Minibinder variants against a PRELI/MSF1 domain-containing protein

The starting design was a 63-residue minibinder that laid a loop along a strand of its target and set its first helix across the neighbouring strands, loops and helices. The target was a PRELI/MSF1 domain-containing protein from Agaricomycetes.

Target sequence: MHFFSQAFQYDHPWTHVVIGMWHKYPNSKCTHVVSIDTIDRSVDPETGIIRTERVLGCKQKAPMWIVKLFGGSEDAFVREISFVDPATQNVTITSVNLSLSQFATCYEQIRYSPISPTQTLFSQTAEVQARMALWRSAADSLEKWLVQRFEQNAQLGKSGFTDVLRNLWEERHRASP

Starting binder sequence: PPGFVRYRLPPGQPNPELDEEFLDFAIEFVRIKRTEGEAAADRYLLEQAAYFMEKYPEIDFEL

In the binder's loop, V5 and Y7 formed backbone hydrogen bonds with target V43 and R41. Along its first helix, F22, L23, F25, A26, I27, F29 and V30 covered a mostly nonpolar surface, while D19 and E20 formed salt bridges with target R41 and R172.

Every structure and every effect on binding described here came from computation, not experiment. Each trial altered the best design up to that point, called the template.

Trial 1. Versus the template, the variant with L9Y and L23D was predicted to be a far weaker binder. Binder L9 had rested against target T38, and binder L23 had sat among target T15, V18, I19 and W22. The variant could not be placed reliably, so its contacts were unknown. Burying a charged aspartate in that nonpolar patch was a plausible cause, although the tyrosine could have contributed. Neither change was kept.

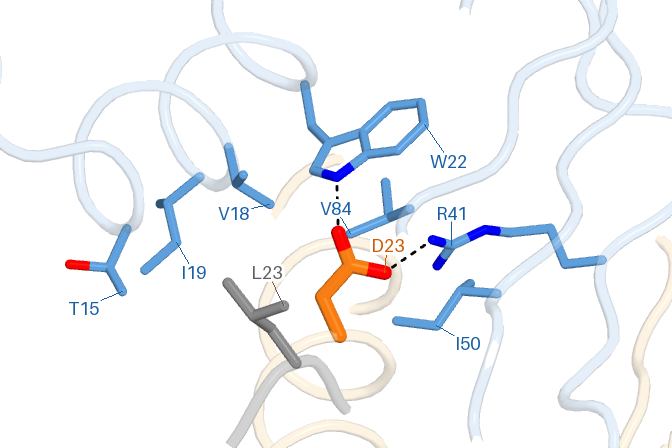
Binder change L23D, with the old side chain in gray, the new one in orange, and target residues including T15, V18, I19 and W22 in blue. Throughout, dashed lines are the polar contacts of just the one model drawn; some don't hold up in repeat predictions, and the text doesn't count them.

Trial 2. L23Y was flagged for a predicted loss of affinity. Again no dependable bound structure emerged. Tyrosine is uncharged, but its rigid ring and polar hydroxyl may have fitted poorly where leucine had nestled against target V18, I19 and W22. The starting design remained the template.

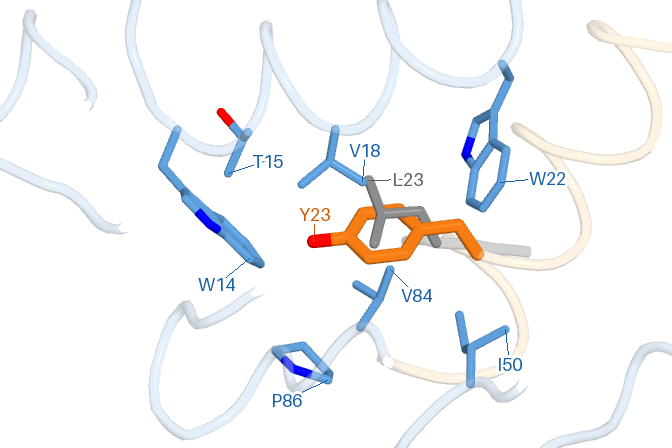
Binder change L23Y, shown with target W14, T15, V18 and W22.

Trial 3. Per the model, P16L boosted affinity greatly. Proline at this position in the binder's first helix had contacted only target H23. Leucine kept that contact and also reached target L168, E171 and R172, while binder E20 settled against its salt-bridge partner, target R172. The longer nonpolar side chain probably helped by spanning two helical parts of the target and burying the surface between them. This variant became the template.

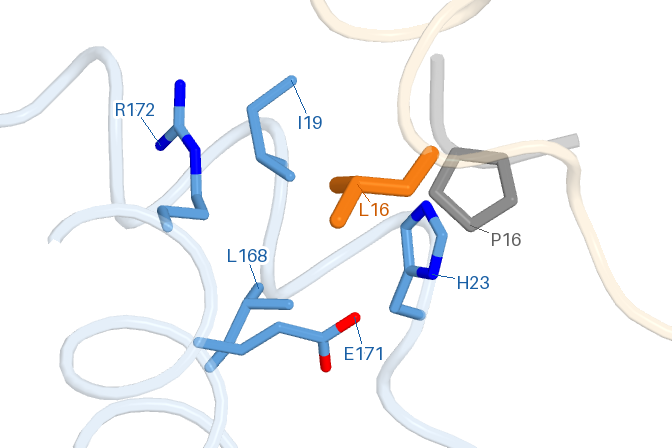
Binder change P16L, shown with target H23, L168, E171 and R172.

Trial 4. With L16S, the target was expected to be held far more weakly. Serine only grazed target H23 and lost leucine's contacts with target L168, E171 and R172. Binder E20 picked up a contact with target I19, which did not compensate. Serine appeared too short and polar to cover this surface, and L16 stayed.

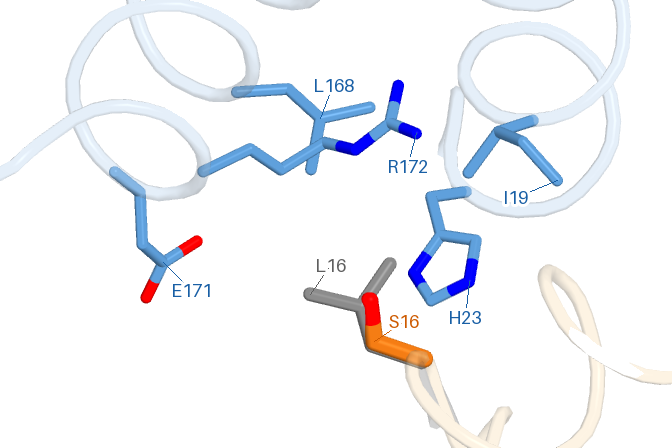
Binder change L16S, shown with target H23, L168, E171 and R172.

Trial 5. Predicted binding after L23F was weaker. Phenylalanine retained leucine's partners, target T15, V18, I19 and W22, and added target W14. Elsewhere, binder I27 lost its own contact with W14, and binder V30 gained one with target G48. The ring may have crowded the site and shifted the helix. Together with the tyrosine result, this suggested that shape mattered here as well as hydrophobicity. L23 was retained.

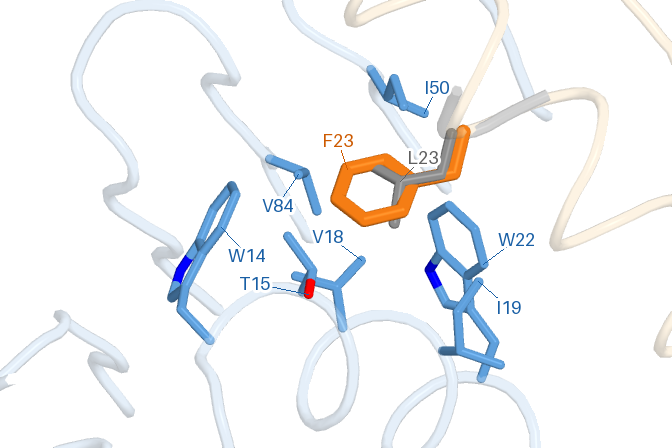
Binder change L23F, shown with target W14, T15, V18, I19 and W22.

Trial 6. Compared with the template, the E20Q variant was modelled as the weaker binder. Glutamate had lain against target R172 and paired with its charge. Glutamine offered that arginine a hydrogen bond instead and leaned on target I19. Binder L16 also lost touch with R172, and the backbone hydrogen bond from binder V5 to target V43 disappeared. Since the two side chains are similar in size, the missing charge was the likeliest cause. The change was dropped.

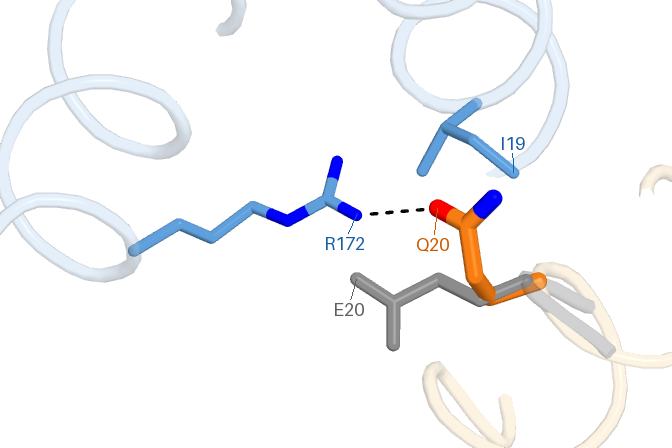
Binder change E20Q, shown with target I19 and R172.

Trial 7. The pair P14M and A26Y was flagged for a large predicted loss of affinity. Binder P14 had touched target H23 from the loop, and binder A26 had faced target I50 from the first helix. The variant's position on the target was too uncertain to interpret. Tyrosine may have been too bulky for alanine's space, and losing proline may have loosened the loop, but the effects could not be separated. The template was unchanged.

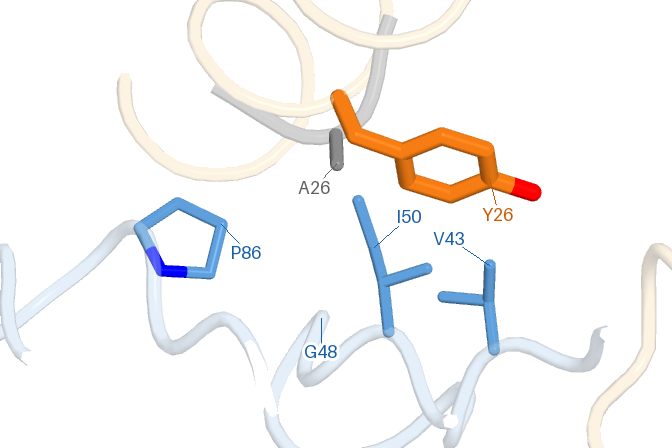
Binder change A26Y, shown with target V43, G48, I50 and P86.

Trial 8. According to the model, L16N lowered affinity sharply. Asparagine contacted target H23 and hydrogen-bonded to it, but gave up target L168, E171 and R172. Binder I27 also came away from target W14. As with serine, the loss probably reflected surface left uncovered, for which a hydrogen bond was a poor substitute. The template kept L16.

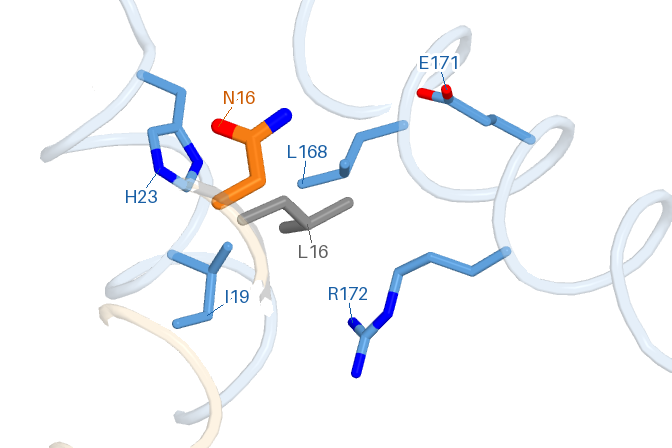
Binder change L16N, shown with target H23, L168, E171 and R172.

Trial 9. Adopting F29W was predicted to loosen the hold on the target. Tryptophan lay against the same target loop residues as phenylalanine, P45 and G48. Binder K33 gained a hydrogen bond to the backbone of target E46, but binder F25 lost contact with target V43. The larger ring found no new partner and may have nudged the helix off the strand. It was not carried forward.

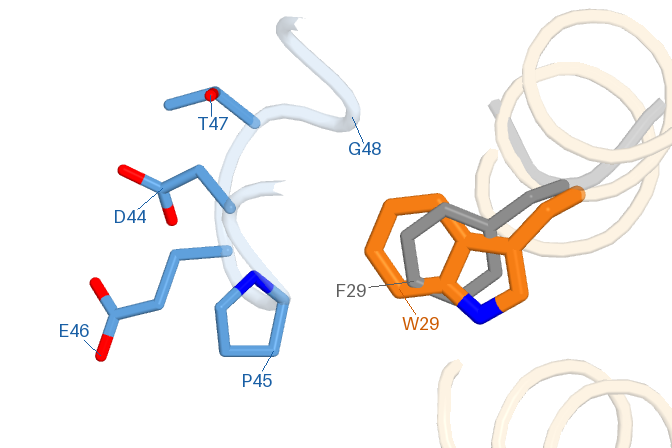
Binder change F29W, shown with target D44, P45, E46, T47 and G48.

Trial 10. Computed binding after P11L was about the same. Binder P11, in the loop, had no consistent contact with the target, and leucine merely brushed target D37. A larger nonpolar side chain apparently had little to bury itself against here. The template kept P11.

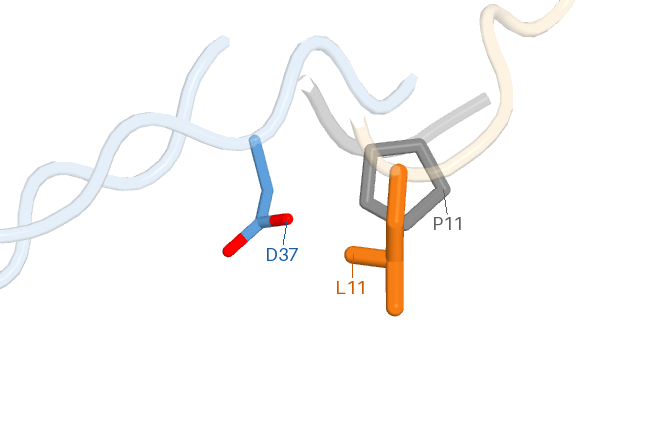
Binder change P11L, shown with target D37.

Trial 11. Against the template, the variant with F4T and Y7K was predicted to be the weaker binder. In the template, binder F4 had rested on target P45 and made a backbone hydrogen bond with target V43, whereas threonine only skimmed that stretch. Lysine kept tyrosine's backbone pairing and contact with target R41, but lost a further hydrogen bond to it and put a positive charge beside it. Binder K33 bonded to the backbone of target E46, binder E38 came near that residue's like charge, and binder L16 lost target R172. Repulsion and reduced packing could both have contributed, and neither change was kept.

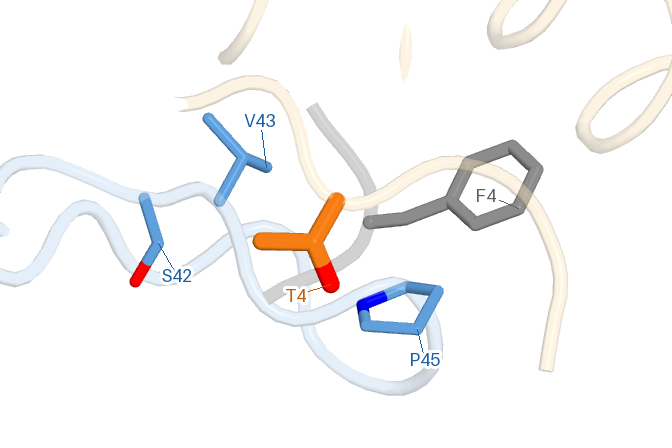
Binder change F4T, shown with target S42, V43 and P45.

Trial 12. P14G with I27A drew a flag for a steep drop in predicted affinity. Binder P14 had lain against target H23, which glycine hardly reached. Binder I27 had met target W14, whereas alanine made only a glancing contact with target P86, a residue that binder V30 no longer covered. New contacts from binder L9, D19 and E20 did not offset this. Both changes removed nonpolar bulk from the interface, so either could have been responsible. Both were discarded.

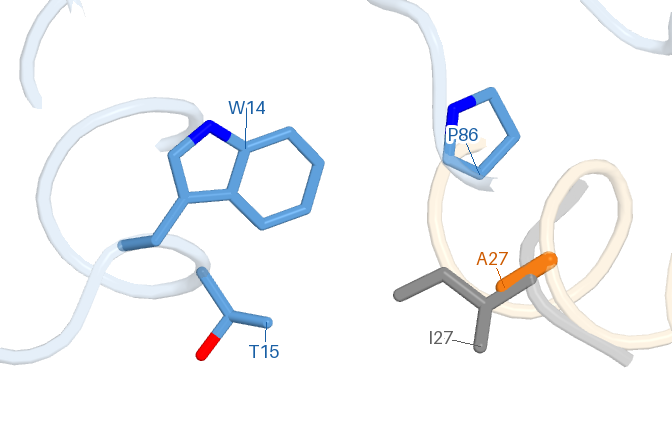
Binder change I27A, shown with target W14, T15 and P86.

Trial 13. Per the model, I27V left affinity essentially unaltered. Valine preserved isoleucine's contact with target W14, and binder K33 gained a hydrogen bond to the backbone of target E46. A slightly shorter branched side chain seemed sufficient to reach the tryptophan. With no clear advantage to valine, I27 stayed.

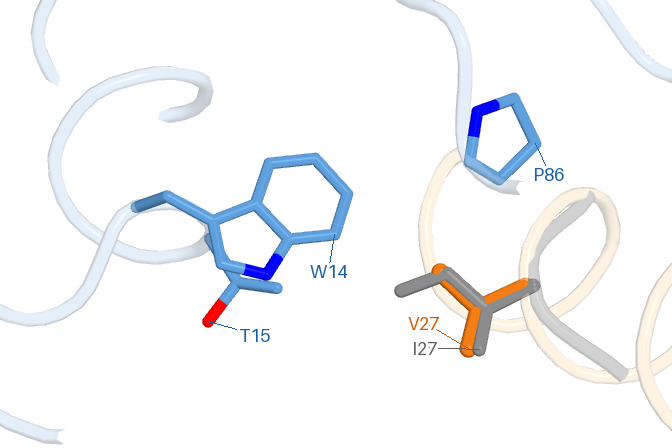
Binder change I27V, shown with target W14, T15 and P86.

Trial 14. With F4T and L45Y together, the target was expected to be held more tightly. Binder L45, in the second helix, had scarcely reached target P45. Tyrosine lay against target V43 and P45 and hydrogen-bonded to the V43 backbone. Binder T4 still contacted P45 but lacked the backbone bond that F4 had made with V43. Binder F22, A26 and K33 gained contacts with target S42, V43 and E46, respectively. The tyrosine's reach and hydroxyl offered a plausible explanation, but neither change was tested alone. Both entered the template.

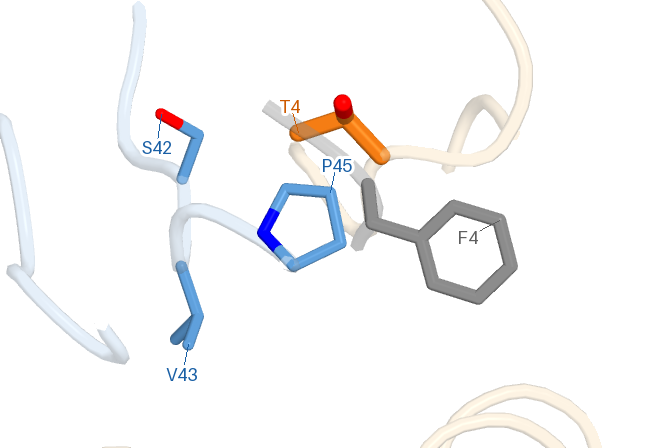
Binder change F4T, shown with target S42, V43 and P45.

Trial 15. Modelled binding after R6L and E20A was far weaker. Binder R6 had formed a salt bridge with target D40 and touched target S42, and leucine touched both without the charge pairing. Alanine lost E20's salt bridge with target R172 and only grazed that residue and target I19. Binder R8 took over the pairing with D40, while binder A26 lost target V43. Removing both original salt bridges probably drove the loss, in line with E20Q, though each change's share was unknown. Neither was adopted.

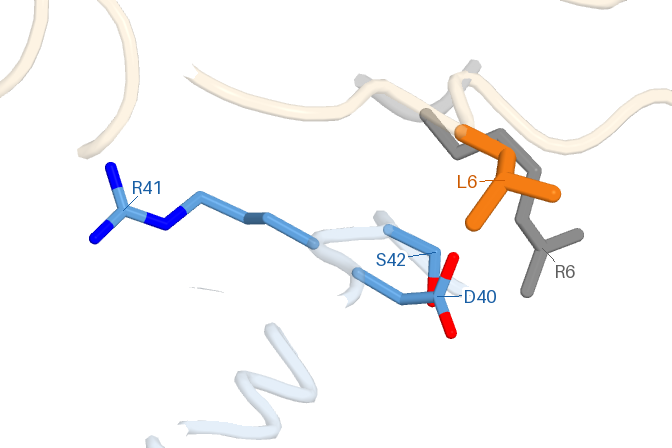
Binder change R6L, shown with target D40, R41 and S42.

Trial 16. Versus the template, the V5F variant was predicted to be the stronger binder. Both valine and phenylalanine engaged the target only through a backbone hydrogen bond with V43. Some distance away, binder I27 gained a contact with target P86. The ring itself had no target partner, so the contacts did not clearly explain the improvement. The change was kept.

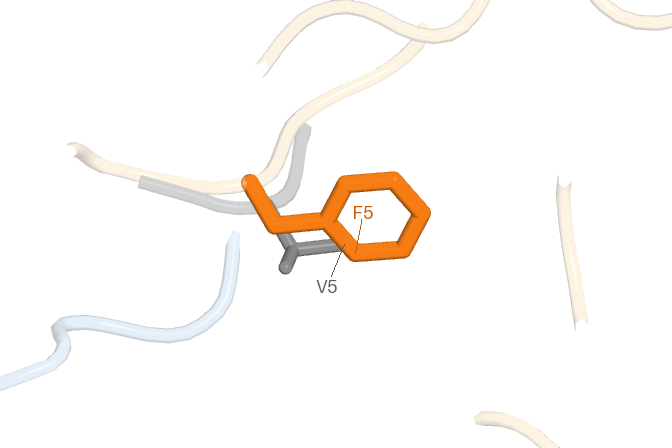
Binder change V5F, with no target residue near enough to be drawn.

The best design overall carried F4T, V5F, P16L and L45Y, and was predicted to bind far more strongly than the starting design.

Final binder sequence: PPGTFRYRLPPGQPNLELDEEFLDFAIEFVRIKRTEGEAAADRYYLEQAAYFMEKYPEIDFEL

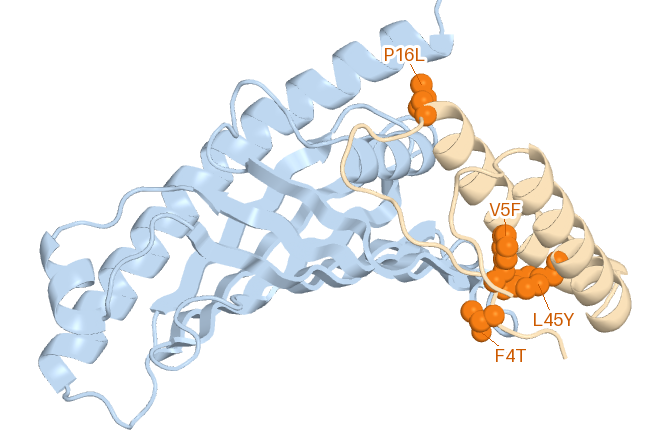
The whole final complex, with the target in pale blue, the binder in pale orange, and side chains that differ from the start as orange spheres.

For this target, the predictions favored a binder helix with closely fitted nonpolar side chains. These were leucine at 16 to span target H23, L168, E171 and R172, leucine at 23 for the patch around target W22, isoleucine or valine at 27 against target W14, and phenylalanine at 29 on the target's P45 loop. They also favored glutamate at binder position 20, opposite target R172. The best design retained salt bridges from binder R6 and D19 to target D40 and R41, along with backbone pairing between its loop and the target strand. Phenylalanine at binder position 5 was preferred, as was tyrosine at 45 together with threonine at 4.

On the binder, the predictions disfavored short polar residues at 16, aromatic rings at 23, a neutral amide at 20 and tryptophan at 29. Less certainly, because these came in paired changes, they argued against aspartate at 23, bulk at 26, trimming 14 and 27, removing the charge at 6, and placing lysine at 7 beside target R41.